The target is the ribosome-associated translation inhibitor RaiA from Flavobacteriaceae.

Target sequence: MEAIFEFVQLDKSENLESFTQKKLNKLENKYNWIVRANVFFKRDENQKPDGYICEIKLSVPGPEIFAQSNENSFEAAIAQTVSDLERQCSKRKAKMTSH

Starting nanobody, numbered sequentially along its chain: QVQLVESGGGSVQAGGSLRLSCAASGNIFLVLYYGWFRQGPGKEREGVASISEFDDSTYYTDSVKGRFTISQDNAKNTIYLQMNSLKPEDTAMYFCAGSTRFDITGVPVADFKYWGRGTQVTVSS

The predicted pose of the binder on its target:
Amino acid sequence: MEAIFEFVQLDKSENLESFTQKKLNKLENKYNWIVRANVFFKRDENQKPDGYICEIKLSVPGPEIFAQSNENSFEAAIAQTVSDLERQCSKRKAKMTSH
Amino acid sequence: QVQLVESGGGSVQAGGSLRLSCAASGNIFLVLYYGWFRQGPGKEREGVASISEFDDSTYYTDSVKGRFTISQDNAKNTIYLQMNSLKPEDTAMYFCAGSTRFDITGVPVADFKYWGRGTQVTVSS
């Protein structure tokens, strides 16, 4: 799937983009109706050792699906955010099939 | 919750090859590393190999380096262990494992959270 990345006041990281893209491609394999993802990385120094924030917005049929995680690394935040997105996609799929 | 199911174990003669598979299902998006471990008769479980979900980098314990290869198929959510030039010392129950920790060095048992039931590998002389 297409993913658009933004590093908010942070240096771009090809490793974080590649890891996120890999997770999102696995998610699209399970939910083939996902159109696009907008991915945001933020750092909140006031929340140490946490404050590594990943936010993802999925363009899908119906309302946008959104998740955000605040963890002690960007890698953990990506993993948790995509896990939350999967849970929401599962609920959305169930609603689609019940109509 | 992540489910890991191993297959591909069996009996082979020394010098032979086997390929182990590990099917991952459930909340696999939380997994940051997959690893293979083994436990021989009367021995403690030891790390064999790991693969990073970040960049596909791999680690091997010295006794298997050059003989074993860990790999994965992201489309099938399957992790493999290709075992070549097998020795009787490789006889063990082999376990697939997953970790949610982001900064693992090697294959320490304590860092892996999800475990399969194992598949037996027996290498005869």
């Amino acid at each position: 799937m297409e993913a658009i990345f933004e590093f908010v006041q942070l240096d771009k990281s090809e490793n974080l983009e590649s890891f996120t893209q890999k997770k999102l491609n696995k998610l699209e394999n399970k939910y083939n109706w996902i159109v696009r993802a907008n991915v945001f990385f933020k750092r909140d120094e006031n929340q140490k050792p946490d404050g590594y924030i990943c936010e993802i917005k999925l363009s899908v049929p119906g309302p946008e699906i959104f998740a955000q995680s605040n963890e002690n690394s960007f890698e953990a935040a990506i993993a948790q955010t995509v896990s939350d997105l999967e849970r929401q996609c599962s609920k959305r799929k169930a609603k689609m099939t019940s109509h | 919750q992540v489910q890991l199911v191993e297959s591909g174990g069996g009996s082979v003669q020394a010098g032979g090859s086997l390929r182990l598979s590990c099917a991952a299902s459930g909340n696999i998006f939380l997994v940051l590393y997959y690893g293979w471990f083994r436990q021989g008769p009367g021995k403690e479980r030891e790390g064999v190999a790991s693969i990073s979900e970040f960049d596909d980098s791999t680690y091997y314990t010295d006794s298997v380096k050059g003989r074993f290869t860990i790999s994965q198929d992201n489309a099938k959510n399957t992790i493999y262990l290709q075992m070549n030039s097998l020795k009787p010392e490789d006889t063990a129950m082999y376990f697939c494992a997953g970790s949610t920790r982001f900064d693992i060095t090697g294959v320490p048992v304590a860092d892996f959270k999800y475990w399969g039931r194992g598949t037996q590998v027996t290498v005869s002389s």

Every structure and every change in binding described here is predicted, not measured.

Should E53→D, in the binder's CDR2, be considered a gain-of-binding mutation? Yes, it is predicted to gain binding. E53 forms a salt bridge with target K26, whereas the shorter aspartate pairs with target K22 and K23 and keeps the backbone hydrogen bond to K22. Binder framework residue N74 also gains packing and a hydrogen bond with that lysine. The same charge, held closer to the backbone, seems to suit this lysine-rich helix better. This mutant becomes the parent sequence, on which further mutations are made.

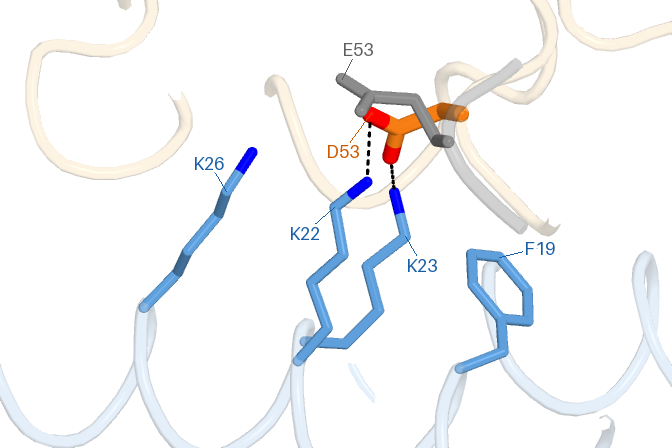
E53→D beside target F19, K22, K23 and K26, with the old side chain in gray, the new one in orange and target residues in blue. Dashes in these pictures mark polar contacts in a single prediction; the description keeps to bonds found in a majority of the models.

How does the CDR1 mutant V31→D bind compared with the parent sequence? It is predicted to bind more weakly. Either residue hydrogen-bonds to target K23 through the backbone, and the new carboxylate finds no salt bridge. Binder D53 gains one with target K26, while binder N74 loses its hydrogen bond to target K22. Nearby lysines apparently do not guarantee that an added acid pays off.

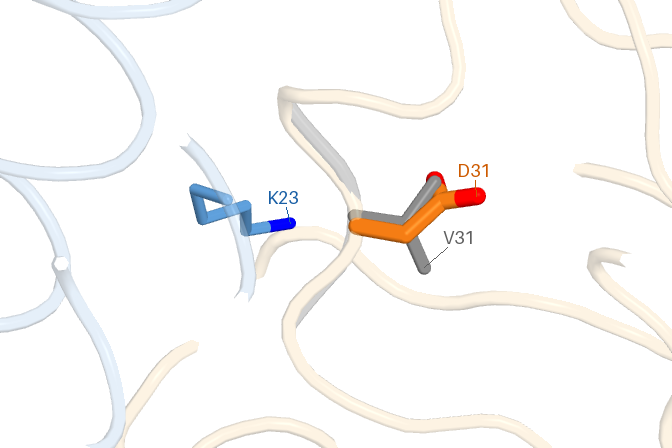
V31→D with target K23.

What is the verdict on F29→S/D53→P: a help, a hindrance or neither? A major hindrance to predicted binding. In the parent sequence, binder F29 lies against target K26, L27, K30, V82, S83 and E86, and D53 supplies salt bridges. Serine lacks the large nonpolar ring, and proline removes the charge and constrains the backbone. The mutant cannot be placed reliably on the target, and either mutation could be responsible.

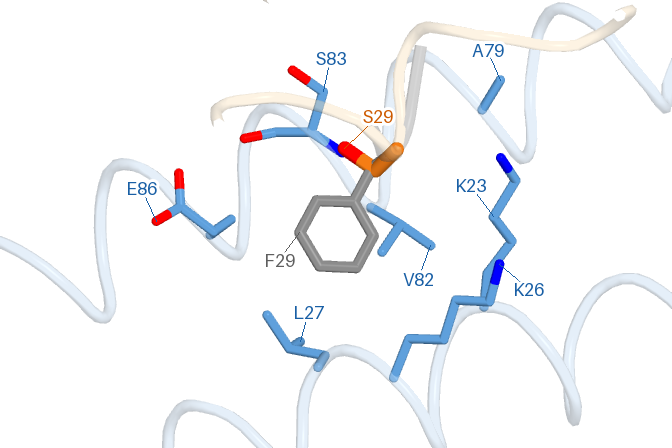
F29→S laid onto the parent sequence's pose, among target K23, K26, L27, V82, S83 and E86.

Can L30→V/L32→F, both in CDR1, be regarded as beneficial for engaging the target? No, the pair is predicted to be highly detrimental. Beforehand, binder L30 rests on target Q80 and S83, and binder L32 on target F19 and E75. Afterwards there is no trustworthy pose to inspect. A branch close to the backbone at 30 or a bulkier ring at 32 might disturb the fit, but their effects cannot be separated.

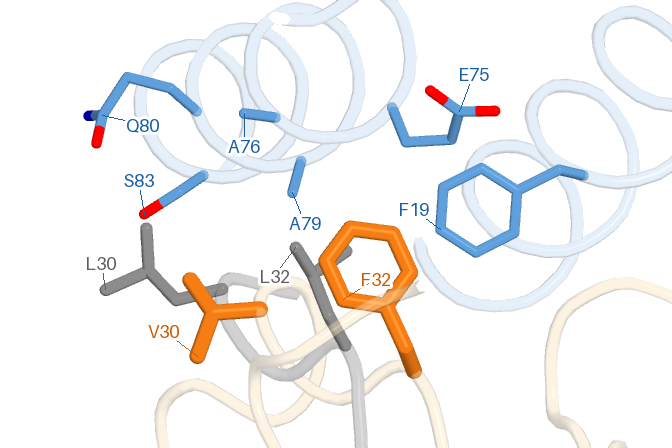
L30→V/L32→F with target F19, E75, A76, A79, Q80 and S83.

What, is the effect of F54→Y in CDR2? Negative, and strongly so in the prediction. Tyrosine keeps the phenylalanine's contacts with target F19 and E75, reaches target N15 and adds a hydrogen bond to E75. Binder D53 also gains a salt bridge with target K26. These contacts do not explain the loss, a reminder that a busier interface need not be a better one.

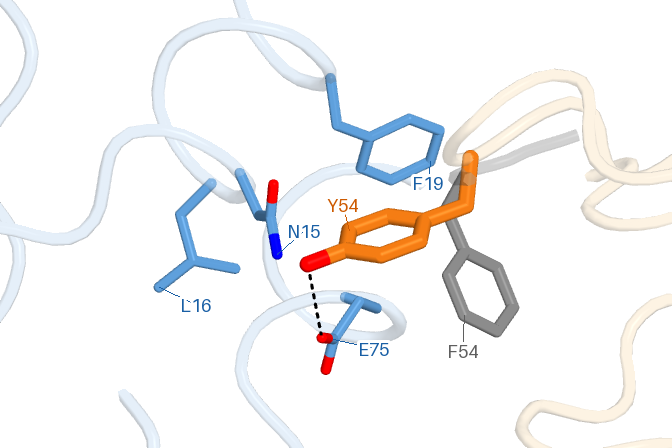
F54→Y with target N15, L16, F19 and E75.

Does binding get worse or better with L30→G? Better, according to the prediction. Glycine gives up the leucine's packing against target Q80 and S83 and only grazes K23, A79 and S83. However, binder N27 now settles against target S83 and hydrogen-bonds to its backbone and to target E86. Removing the side chain may give CDR1 the room or flexibility to sit closer, outweighing the bonds that binder D56 and N74 lose with target K22. G30 joins D53 in the parent sequence.

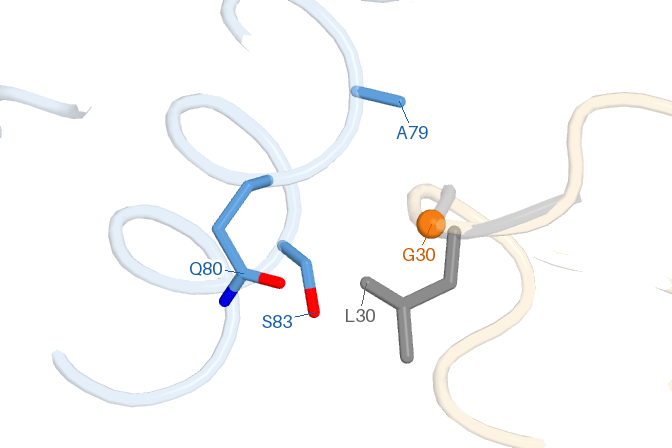
L30→G with target A79, Q80 and S83.

Should G30→T/V31→I count as a gain-of-binding mutant? No, it suffers a large predicted loss. Binder T30 only brushes target A79, Q80 and S83, while I31 keeps the backbone hydrogen bond to target K23. Binder N27 loses its newly acquired contacts, although D56 recovers its salt bridge to target K22. A side chain at 30 may be displacing N27, but this pair alone cannot establish that.

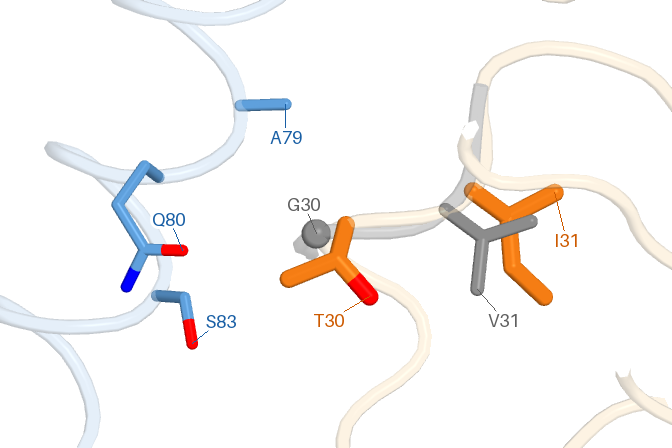
G30→T/V31→I with target A79, Q80 and S83.

How does the CDR1 mutant I28→R compare with the parent sequence? It is expected to bind far more weakly. Binder I28 makes only glancing contact with target K23, yet with arginine there, no dependable pose emerges. So small a contact hardly explains the result. Perhaps isoleucine supports the loop's shape, or the target's lysines repel the added positive charge.

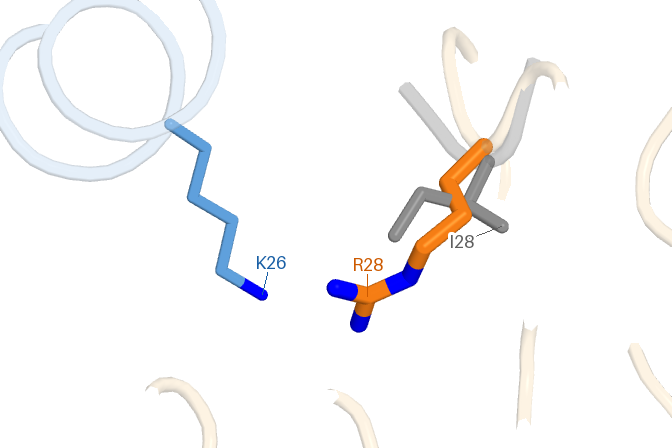
I28→R laid onto the parent sequence's pose, with target K26.

Is G30→V a help, a hindrance or neither? A hindrance, as modelled. Valine skims target A79, Q80 and S83, and the pattern seen with threonine returns: binder D56 regains target K22, while binder N27 loses its packing on target S83 and its hydrogen bonds to the S83 backbone and E86. This single mutation strengthens the inference that glycine helps by letting N27 engage.

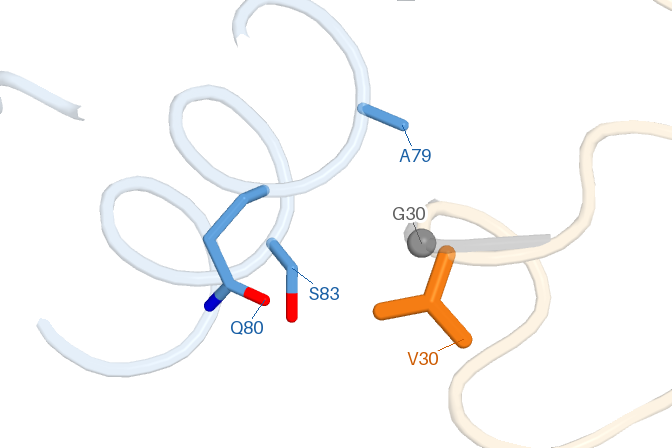
G30→V with target A79, Q80 and S83.

Can D53→L/F54→I be regarded as beneficial? No, it is computed to be detrimental. Isoleucine preserves position 54's packing against target F19 and E75. Leucine at 53, only lightly touching target F19 and K22, forfeits the salt bridges to K22 and K23 and the backbone hydrogen bond. Binder N74 gains a backbone hydrogen bond with target K26. The missing charge is a plausible cause, though both mutations may contribute.

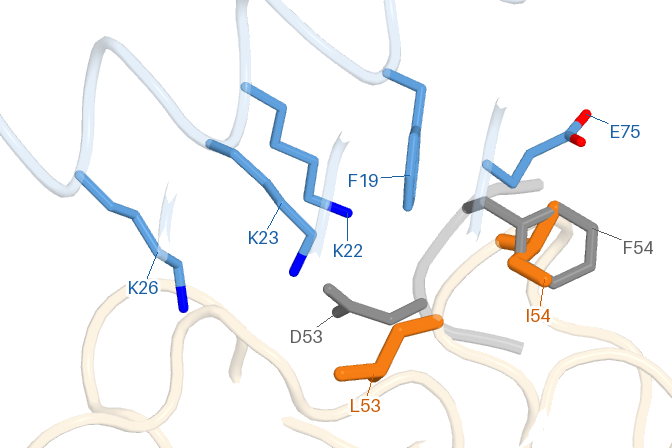
D53→L/F54→I with target F19, K22, K23, K26 and E75.

What is the effect of N27→R in CDR1? Negative, by a wide predicted margin. Arginine trades the asparagine's hydrogen bonds with target S83 and E86 for a salt bridge to E86, but also lies against the positively charged target R87. Among other shifts, binder D53 swaps its salt bridge with target K22 for one with K26. Repulsion and the loss of a compact polar fit probably outweigh the new pairing.

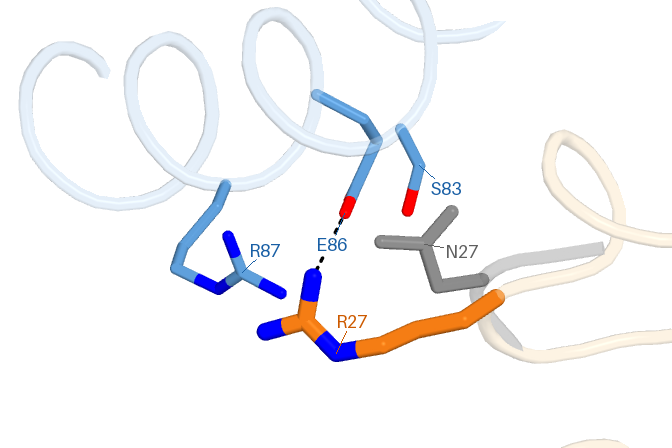
N27→R with target S83, E86 and R87.

Does binding get worse or better with D53→E/F102→V? Worse, the prediction suggests. Glutamate again pairs with target K26 instead of K22 and K23. In CDR3, binder F102 rests against target S73 and E75, a surface the smaller valine scarcely reaches. Reversing the earlier gain at 53 probably costs something, so the ring's own worth remains uncertain.

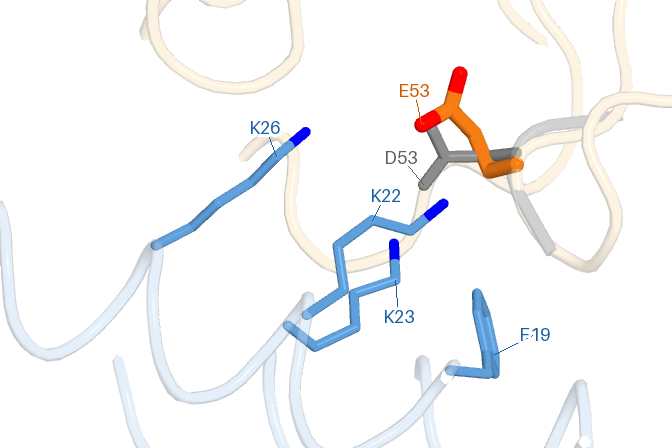
D53→E with target F19, K22, K23 and K26.

Is F29→I a gain-of-binding mutation? No, predicted binding falls sharply. The binder's phenylalanine spans target K26, L27 and K30 on one helix and V82, S83 and E86 on another, whereas the isoleucine mutant finds no convincing placement. Hydrophobicity alone seems insufficient here, and the site probably needs the reach and flat face of a ring.

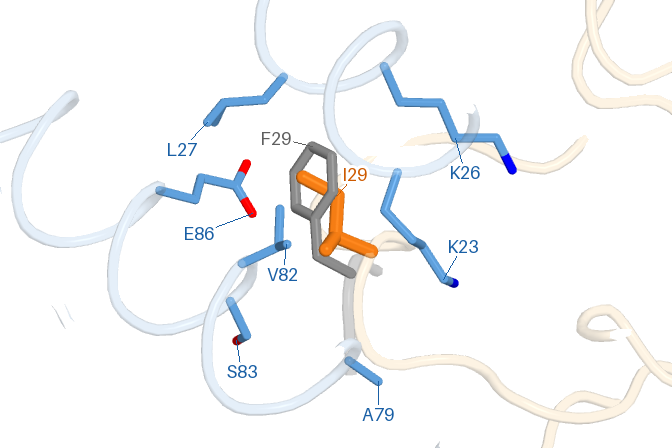
F29→I among target K23, K26, L27, V82, S83 and E86.

How does F54→L bind relative to the parent sequence? More weakly, as computed. Leucine still meets target F19 and E75, but binder F29 loses touch with target K30, and binder L32 with target A76. The cost may come from a small shift across the interface, since the local partners are unchanged.

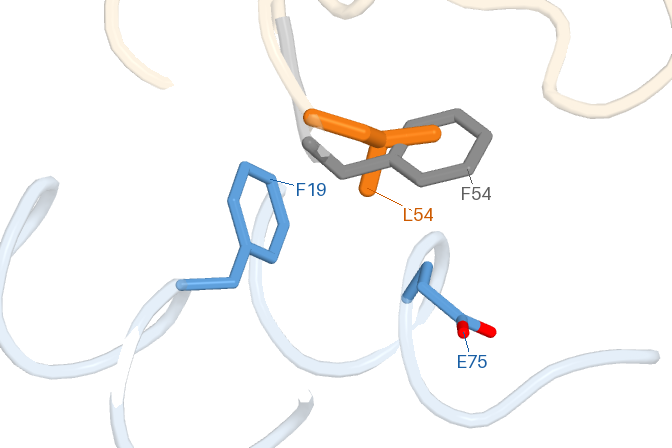
F54→L with target F19 and E75.

What is the verdict on D53→L alone: help, hindrance or neither? A predicted hindrance. The salt bridges to target K22 and K23 and the backbone hydrogen bond to K22 disappear again. New contacts from binder F54 to target N15 and L16, and from binder N74 to target K26, apparently fail to compensate. This supports a preference for a short acid beside these lysines.

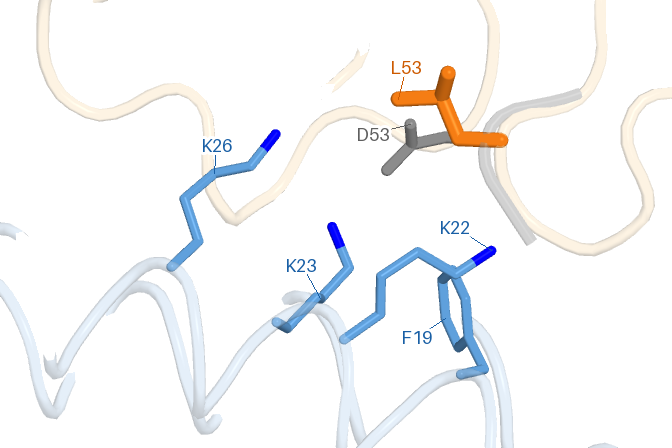
D53→L with target F19, K22, K23 and K26.

Is F29→Y/D53→E beneficial for engaging the target? No, it is expected to be detrimental. Tyrosine retains most of the phenylalanine's contacts but loses target K30. Glutamate keeps the backbone hydrogen bond to target K22, this time with no salt bridge. An aromatic ring at 29 seems to preserve the pose, but the loss cannot be assigned to either mutation alone.

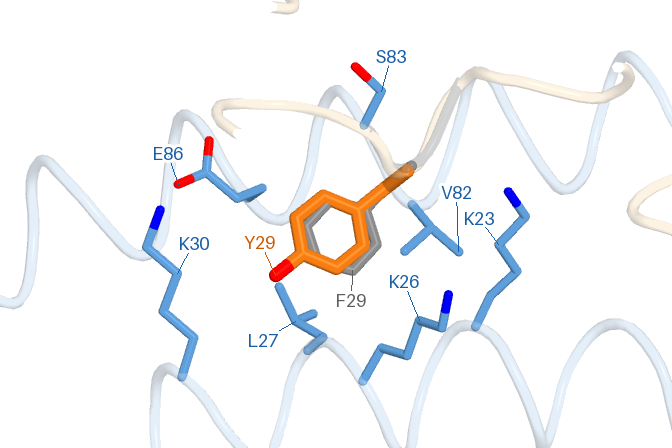
F29→Y among target K23, K26, L27, K30, V82, S83 and E86.

What is the effect of V31→I/F54→V? Positive, as predicted. Binder I31 keeps the backbone hydrogen bond to target K23, and V54 sits against target F19 and E75 as phenylalanine did. These unchanged partners do not explain the gain, and neither mutation is tested alone. Since I31 is tolerated here, T30 looks the likelier problem in G30→T/V31→I. Both new mutations enter the parent sequence.

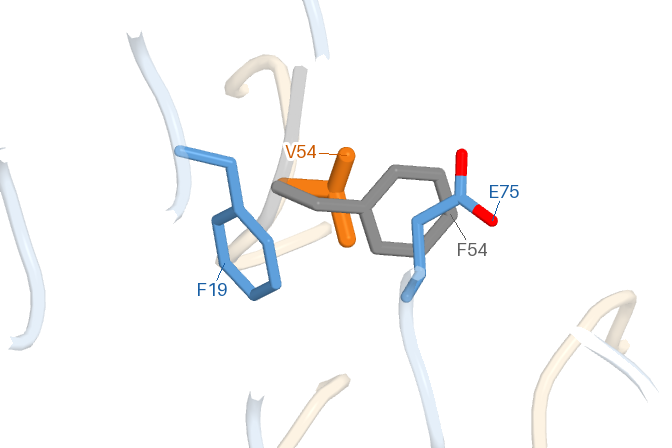
F54→V with target F19 and E75.

The best design overall thus carries L30→G/V31→I/E53→D/F54→V. It has a confidently modelled interface and is predicted to bind far better than the starting nanobody.

Final sequence: QVQLVESGGGSVQAGGSLRLSCAASGNIFGILYYGWFRQGPGKEREGVASISDVDDSTYYTDSVKGRFTISQDNAKNTIYLQMNSLKPEDTAMYFCAGSTRFDITGVPVADFKYWGRGTQVTVSS

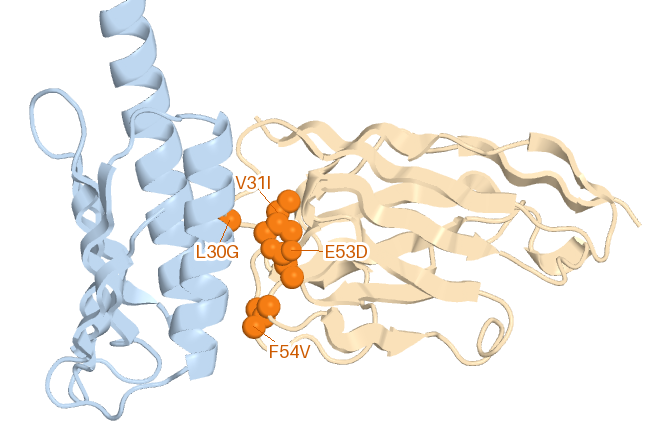
The whole final complex, with the target in pale blue, the binder in pale orange and side chains that differ from the start as orange spheres.

Against RaiA, the predictions favor a CDR1 with phenylalanine at 29 bridging the target's helices, asparagine at 27 hydrogen-bonding to target S83 and E86, and glycine at 30, which appears to permit that close approach. In CDR2 they favor aspartate at 53, paired with target K22 and K23, and a nonpolar residue at 54 against target F19 and E75, where valine does best when accompanied by isoleucine at 31. Binder L32 covers target F19, A76 and A79, binder F102 meets target S73 and E75, and framework N74 and N77 hydrogen-bond to target K26.

The predictions argue against removing the ring at binder position 29, restoring a side chain at 30, placing arginine at 27 or 28 or aspartate at 31, lengthening or neutralizing the acid at 53, and using tyrosine or leucine at 54.